Student: The target is a DUF2087 domain-containing protein from Streptomycetaceae, or possibly one domain of it. Its site combines helical surfaces with neighboring loops, and the binder is a nanobody.

Target: MTTIPRRRARLEQLLTHLAETLFERDRPYTEREVNEALLTVHEDCSALRRHLVDGGLLVRPRDGSSYRRVR

Starting nanobody: EVQLLESGGGEVQPGGSLRLSCAASGFTVSEATMSWYRQAPGKQREWVSVINLGGSTQYAESVKGRFTISRDNAKNTLYLQMSSLRAEDTAVYYCTSILKTYGRLYDLLPYWGQGTLVTVKP

The predicted pose of the binder on its target:
């Protein structure tokens, strides 16, 4: 665990900053609303959205398209 | 080179008002997501407000109705108009920017100013 943790840690810090900046906690967002916010900072909003979900900053209920910032 | 320089901090009585400024260079404020953060003594830095490329704004619940974020594209400057100030608003206020990137996600880098101190007297 030498070089990968540094890049991963930087990405996690970036994602936390983006979540705080772009989304209110515990507010429902449609995928379109999420994408529009993410497009203001990066062209590949789908990759960024996946990172936010994978990092536990956004959640998407299994049966819905609604996203919510949880941390 | 991207630079952000905050100013307008100072001492104010409770209920008073201040306007903070953030002069930007190296990019155009209308082409970035611009935000304010603050850090009170002994506390973690917290988000205050944002204005995005389209001009829409959001505020932390603790400042809604009292603070207004805006930008002046001609002066390339971000503002935070603060009113009805309270003791808990005492903090160093930071201007930040996120420029839209088209390359690798890891190239996305937020920029930070050095901060301006706001003190609300007891």
């Amino acid at each position: 665990m030498t070089t990968i943790p540094r890049r991963r840690a930087r990405l996690e810090q970036l994602l936390t900053h983006l979540a705080e900046t772009l989304f209110e906690r515990d507010r429902p967002y449609t995928e379109r609303e999420v994408n529009e916010a993410l497009l203001t900072v990066h062209e590949d909003c789908s990759a960024l959205r996946r990172h936010l979900v994978d990092g536990g900053l956004l959640v998407r209920p299994r049966d819905g398209s609604s996203y919510r910032r949880v941390r | 080179e991207v630079q952000l320089l905050e100013s307008g901090g100072g001492e104010v009585q409770p209920g008073g008002s201040l306007r903070l400024s953030c002069a930007a260079s190296g990019f155009t404020v209308s082409e970035a997501t611009m935000s304010w953060y603050r850090q009170a003594p002994g506390k973690q830095r917290e988000w205050v407000s944002v204005i995005n490329l389209g001009g829409s704004t959001q505020y932390a619940e603790s400042v809604k109705g009292r603070f207004t974020i805006s930008r002046d594209n001609a002066k390339n400057t971000l503002y935070l108009q603060m009113s009805s100030l309270r003791a808990e608003d005492t903090a160093v206020y930071y201007c930040t920017s996120i420029l839209k990137t088209y390359g690798r996600l890891y190239d996305l880098l937020p920029y930070w100013g050095q901060g301006t101190l706001v003190t609300v007297k007891p």

Tutor: Every structure here is a computational estimate, as is every gain, loss or neutral effect; none is measured. Numbering runs sequentially along each chain and follows no antibody scheme.

Student: What happens when the nanobody changes lysine 100 to glutamine?

Tutor: That ranks lower. In CDR3, Lys100 hydrogen-bonds to the target's Leu39 backbone and lies against Thr40, Val41 and His42. Glutamine yields no reliable model of the complex, so lysine's reach or charge may matter.

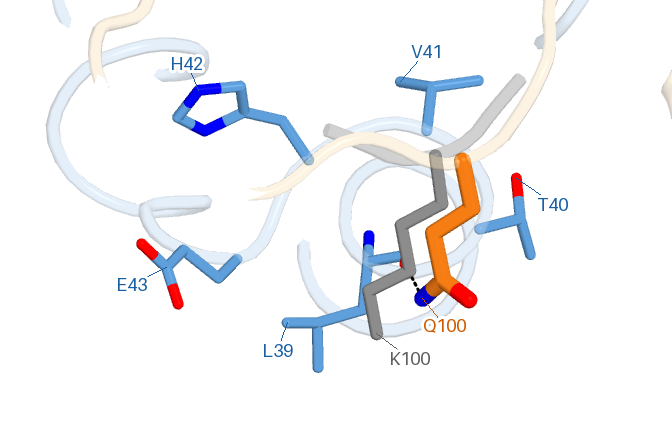
Lysine 100 to glutamine near target Leu39 through Glu43, with the old side chain gray, the new orange and target residues blue. Here and below, any dashes link polar atoms that lie close in one sampled model; the text goes by what most predictions agree on, which may be fewer bonds.

Student: And glutamine 58 to leucine with isoleucine 98 to leucine?

Tutor: The pair is predicted to be tolerated, ranking about level, so the start remains the current lead. In CDR2, position 58 trades a hydrogen bond to the target's Leu22 backbone for contact with Glu24. In CDR3, Leu98 keeps target Leu18 and Val41 but loses His17.

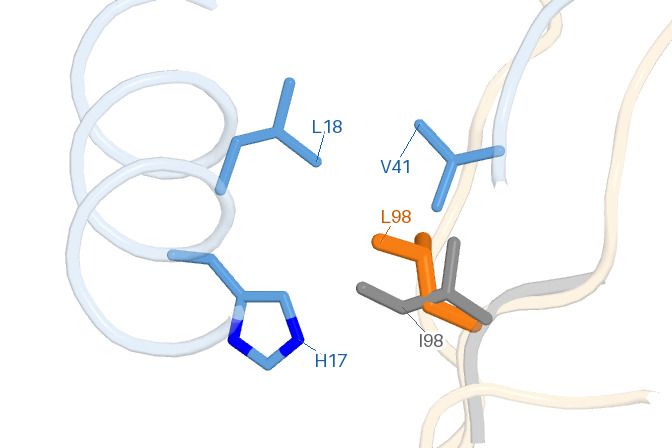
Isoleucine 98 to leucine, with target His17, Leu18 and Val41.

Student: What about threonine 33 to leucine and lysine 100 to leucine?

Tutor: This step ranks far lower, with no dependable placement. Leucines cannot supply the hydrogen bonds from CDR1's Thr33 to target Thr40 or from Lys100 to target Leu39. Either loss could contribute.

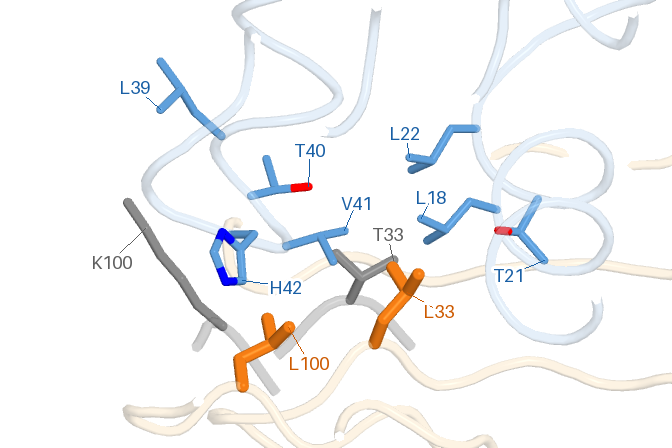
Lysine 100 and threonine 33 to leucine, near target Leu22 and Leu39 through His42.

Student: Threonine 96 to glutamine, plus tyrosine 102 to lysine?

Tutor: Together they are predicted to be very damaging. Within CDR3, Thr96 only grazes target His17, while Tyr102 rests on target Glu43. Lysine might seem suited to that glutamate, but the new complex is too uncertain to interpret.

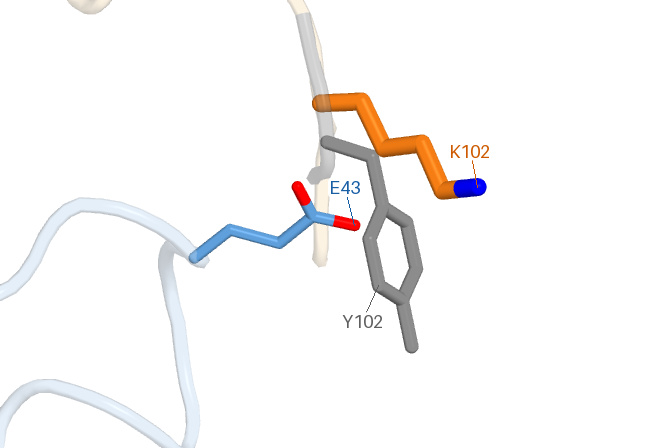
Tyrosine 102 to lysine beside target Glu43.

Student: How do glutamine 58 to arginine and threonine 101 to serine fare?

Tutor: They rank far higher and give us the current lead. Where glutamine bonded to the target's Leu22 backbone, arginine hydrogen-bonds to the backbones of Glu20, Thr21 and Phe23, despite the like charge of target Arg69 nearby. Its several donors suit a cluster of carbonyls. In CDR3, Ser101 retains backbone pairing with target Val41 and Glu43 and adds hydrogen bonds to Val41 and His42. Either change could drive the gain.

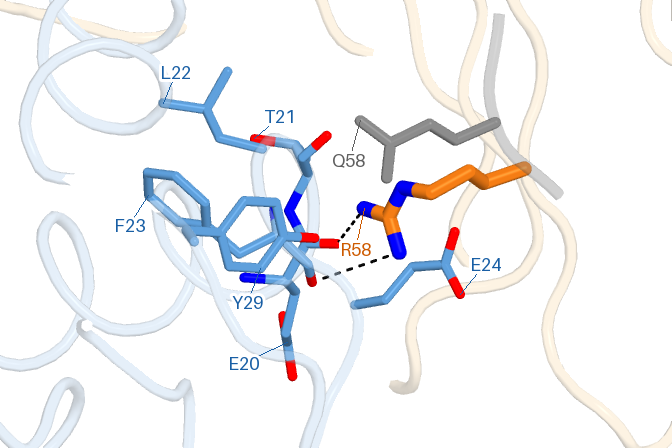
Glutamine 58 to arginine, with target Glu20 through Glu24.

Student: From there, arginine 58 to asparagine and lysine 100 to arginine?

Tutor: The design ranks much lower. Asn58 replaces that backbone network with a hydrogen bond to target Glu24. Arg100 still reaches the target's Leu39 backbone but loses packing against Leu39 and His42, suggesting that equal charge does not ensure equal fit.

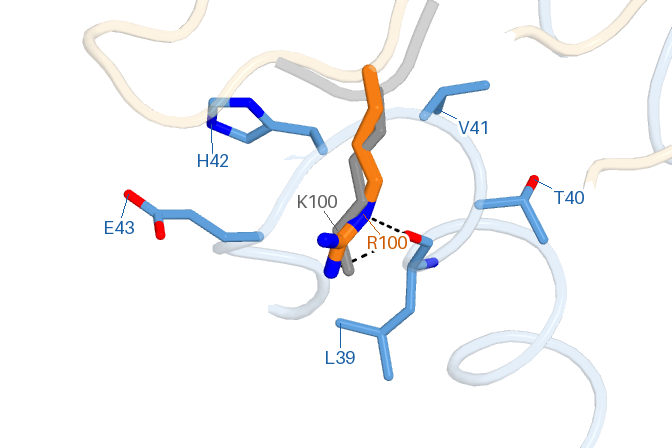
Lysine 100 to arginine, with target Leu39 through Glu43.

Student: What does proline 110 to arginine do?

Tutor: It is predicted to be severely damaging. This CDR3 proline sits against target Leu14 and His17, and with arginine the binder cannot be placed reliably. The compact ring probably provides both fit and loop rigidity.

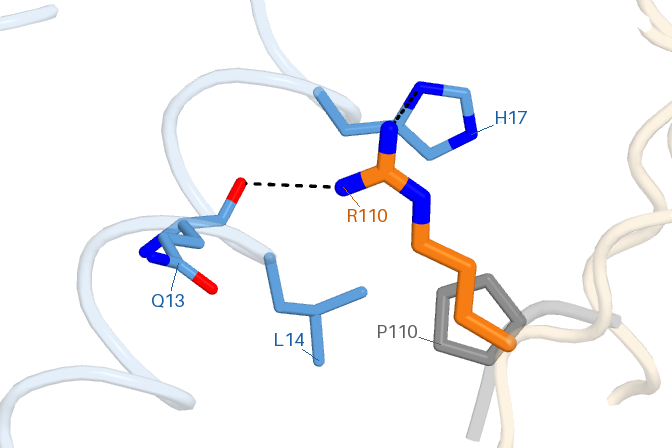
Proline 110 to arginine, with target Gln13, Leu14 and His17.

Student: Leucine 53 to valine, threonine 96 to serine and leucine 109 to isoleucine?

Tutor: That combination ranks lower. Position 53 in CDR2 still just brushes target Thr40, and Ile109 in CDR3 scarcely reaches target Arg10. Ser96 gains a hydrogen bond to target His17, but Ser101 loses one to target Val41, which may offset it.

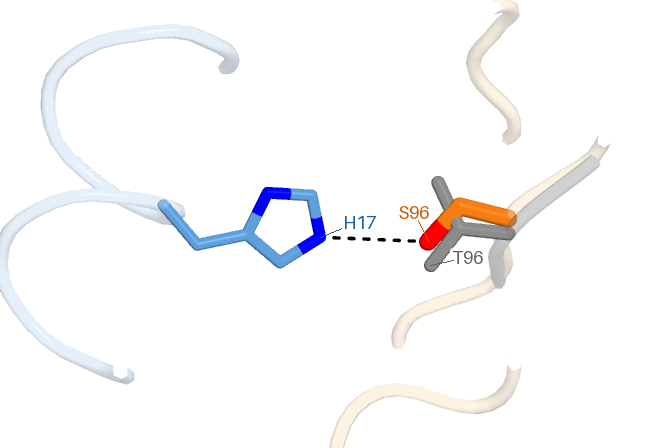
Threonine 96 to serine beside target His17.

Student: And leucine 53 to tyrosine, serine 101 to threonine and tyrosine 102 to asparagine?

Tutor: These are predicted to be damaging. Tyr53 meets target Thr40, and Asn102 keeps contact with target Glu43. However, Thr101 retains only its backbone pairing with target Val41, and the binder's Gly103 loses its bond to Glu43. The loop may sit less well.

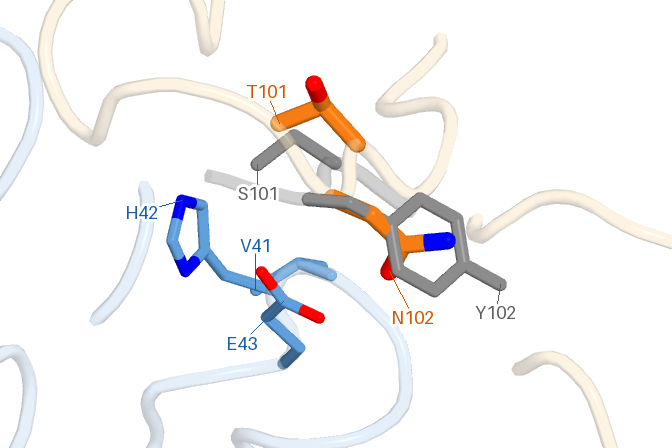
Serine 101 to threonine and tyrosine 102 to asparagine, with target Val41, His42 and Glu43.

Student: What about tyrosine 106 to glutamate?

Tutor: It is predicted to be tolerated, leaving the rank about the same and the current lead in place. This CDR3 tyrosine leans on target Leu11, while glutamate finds no lasting partner, so the ring seems dispensable.

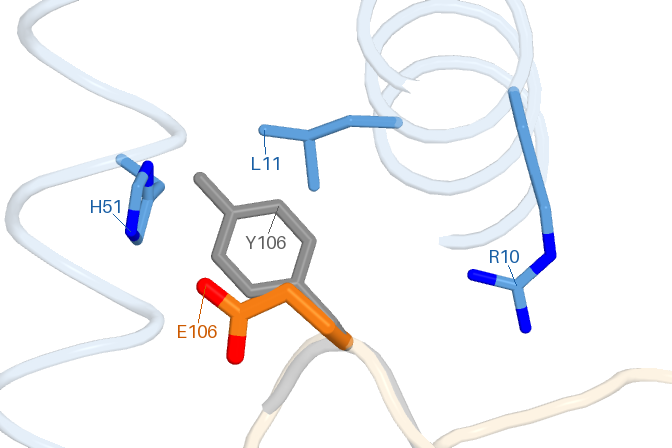
Tyrosine 106 to glutamate, with target Arg10, Leu11 and His51.

Student: Valine 50 to isoleucine, tyrosine 102 to valine and tyrosine 106 to serine?

Tutor: The result ranks lower. Ile50 in CDR2 makes fuller contact with target Thr21, Val102 stays on target Glu43, and Ser106 loses target Leu11. Meanwhile Arg58 exchanges its bonds to the target's Glu20 and Phe23 backbones for one to Leu22, a possible cost.

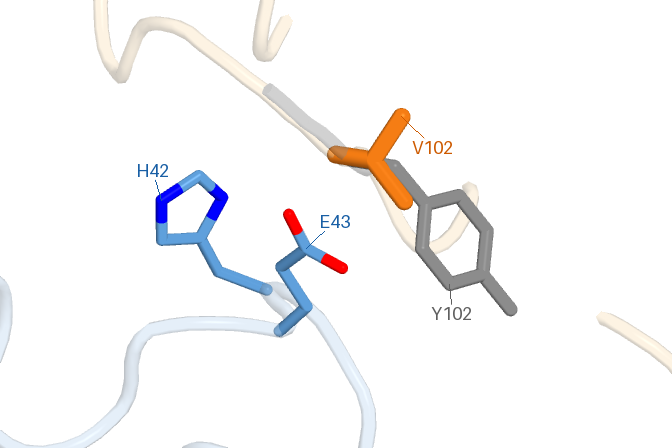
Tyrosine 102 to valine, with target His42 and Glu43.

Student: How does threonine 96 to leucine compare?

Tutor: It ranks lower than the current lead. Leucine presses against target His17, which threonine only skimmed, but the binder's Ile98 loses that histidine and Ser101 loses a bond to target Val41. Added bulk here may displace neighbors.

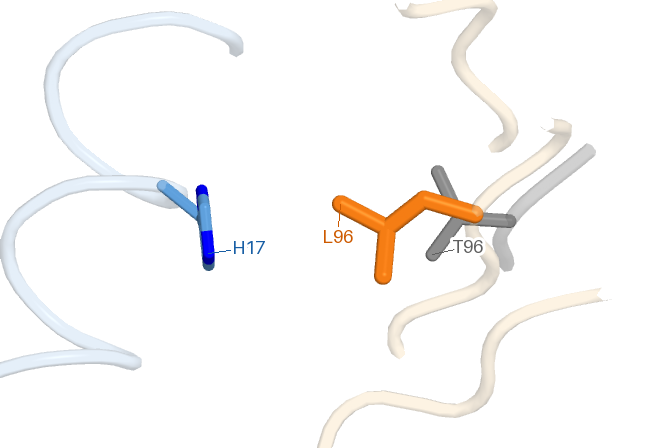
Threonine 96 to leucine beside target His17.

Student: Valine 50 to histidine with leucine 109 to aspartate?

Tutor: This step is predicted to be damaging. The old residues contributed little contact, whereas His50 hydrogen-bonds to the target's Thr21 backbone and Asp109 forms a salt bridge with target Arg10. Arg58 gains a salt bridge to target Glu24 but loses its bond to Phe23. These contacts do not clearly explain the drop.

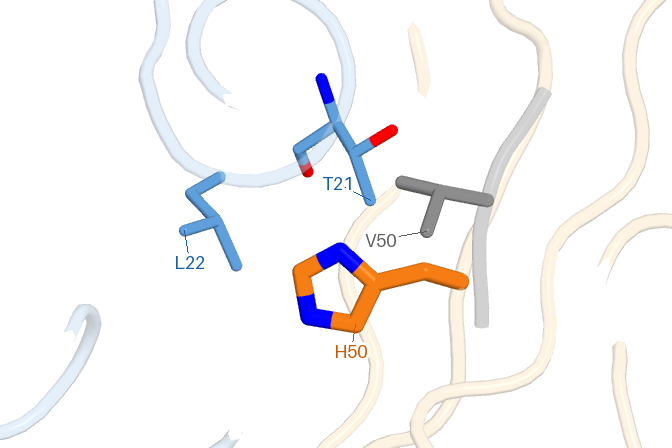
Valine 50 to histidine, with target Thr21 and Leu22.

Student: What of threonine 33 to serine, serine 101 to leucine and proline 110 to arginine?

Tutor: They rank far lower, without a trustworthy arrangement. Thr33 touched the target only lightly, but Ser101's hydroxyl and Pro110's ring are also gone. Arg110 was very damaging alone and may suffice as an explanation.

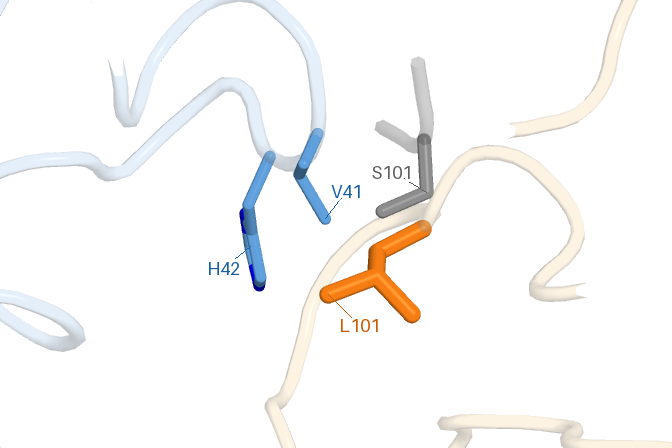
Serine 101 to leucine, with target Val41 and His42.

Student: Arginine 58 to lysine and isoleucine 98 to proline?

Tutor: The pair is predicted to be highly damaging, and its position on the target is uncertain. Lysine has fewer donors for the target's backbone. Proline replaces a side chain lying against target His17, Leu18 and Val41, and may distort CDR3.

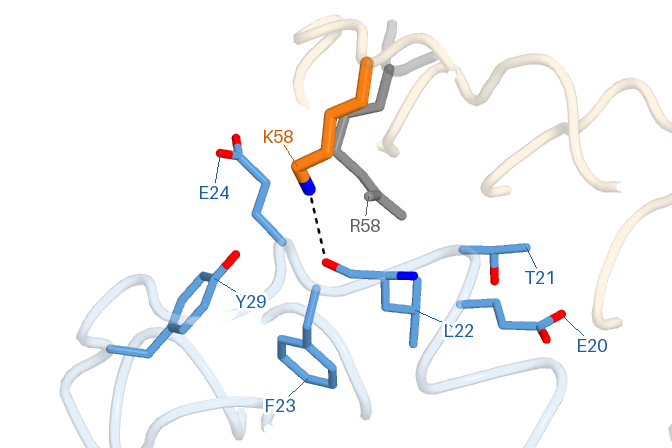
Arginine 58 to lysine, with target Glu20 through Glu24.

Student: Threonine 33 to valine, serine 101 to glycine and tyrosine 106 to glutamate?

Tutor: These are predicted to be advantageous, and all three enter the current lead. Val33 turns glancing contacts into packing with the target's nonpolar Leu22 and Val41. Gly101 gives up serine's extra bonds but preserves backbone pairing with target Val41 and Glu43. Glu106 loses target Leu11 while its backbone bonds to Arg10. Since that change was neutral alone, the other two are likelier contributors, though neither is isolated.

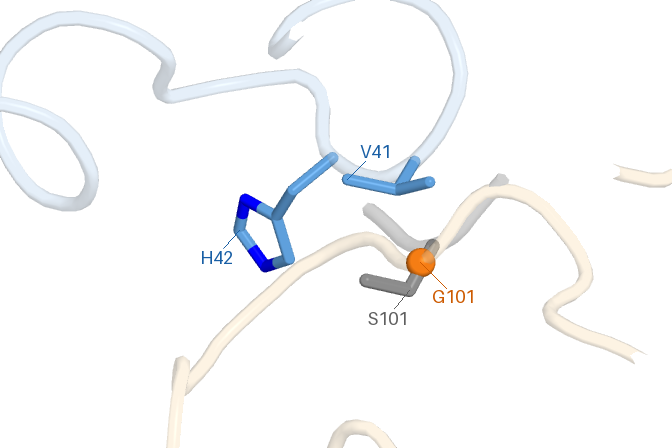
Serine 101 to glycine, with target Val41 and His42.

Student: And leucine 105 to tryptophan?

Tutor: It ranks higher and is kept. This CDR3 leucine touched target His42, Ala47, Leu48 and His51. Tryptophan holds those and also reaches Leu11, Leu14 and Leu15, so its broad ring probably fills a hydrophobic hollow between the helices more completely.

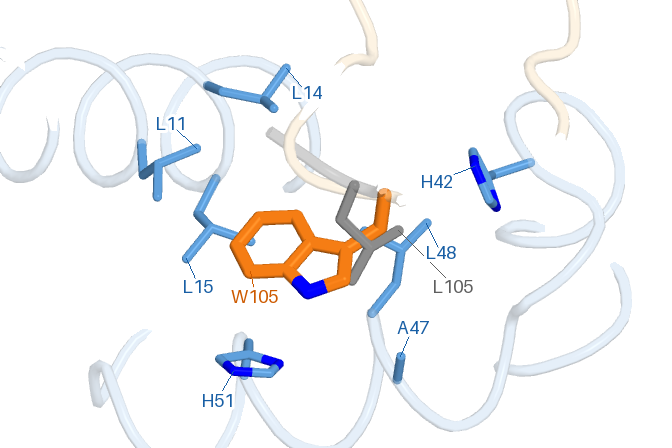
Leucine 105 to tryptophan, with target Leu11, Leu14, Leu15, His42, Ala47, Leu48 and His51.

Student: Which design is best overall?

Tutor: The one carrying Val33, Arg58, Gly101, Trp105 and Glu106. It ranks far higher than the start, with a confidently predicted interface.

Its sequence: EVQLLESGGGEVQPGGSLRLSCAASGFTVSEAVMSWYRQAPGKQREWVSVINLGGSTRYAESVKGRFTISRDNAKNTLYLQMSSLRAEDTAVYYCTSILKGYGRWEDLLPYWGQGTLVTVKP

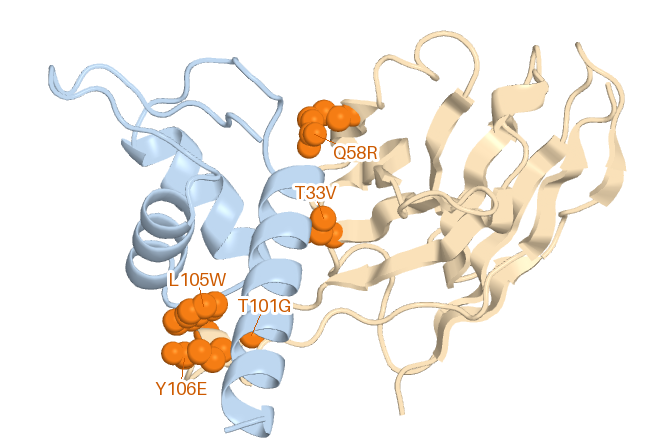
The final complex, with the target pale blue, the binder pale orange and side chains that differ from the start as orange spheres.

Student: So what does this target want from a binder?

Tutor: The predictions favor nonpolar cover for its leucine-rich helices and Val41: a large aromatic at binder position 105, supported by Val33, Ile98, Leu108 and Pro110. Framework Tyr37 adds hydrogen bonds to target His17 and Glu20. They also favor partners for the target's exposed backbone: arginine at 58, lysine at 100, and a small residue at 101 that pairs with Val41 and Glu43. Binder position 106 can do without its ring.

They argue against replacing Lys100, putting arginine at 110 or adding bulk at 96. Extra contacts, even salt bridges, tend not to help when the bonds made by binder positions 58 and 101 are disturbed.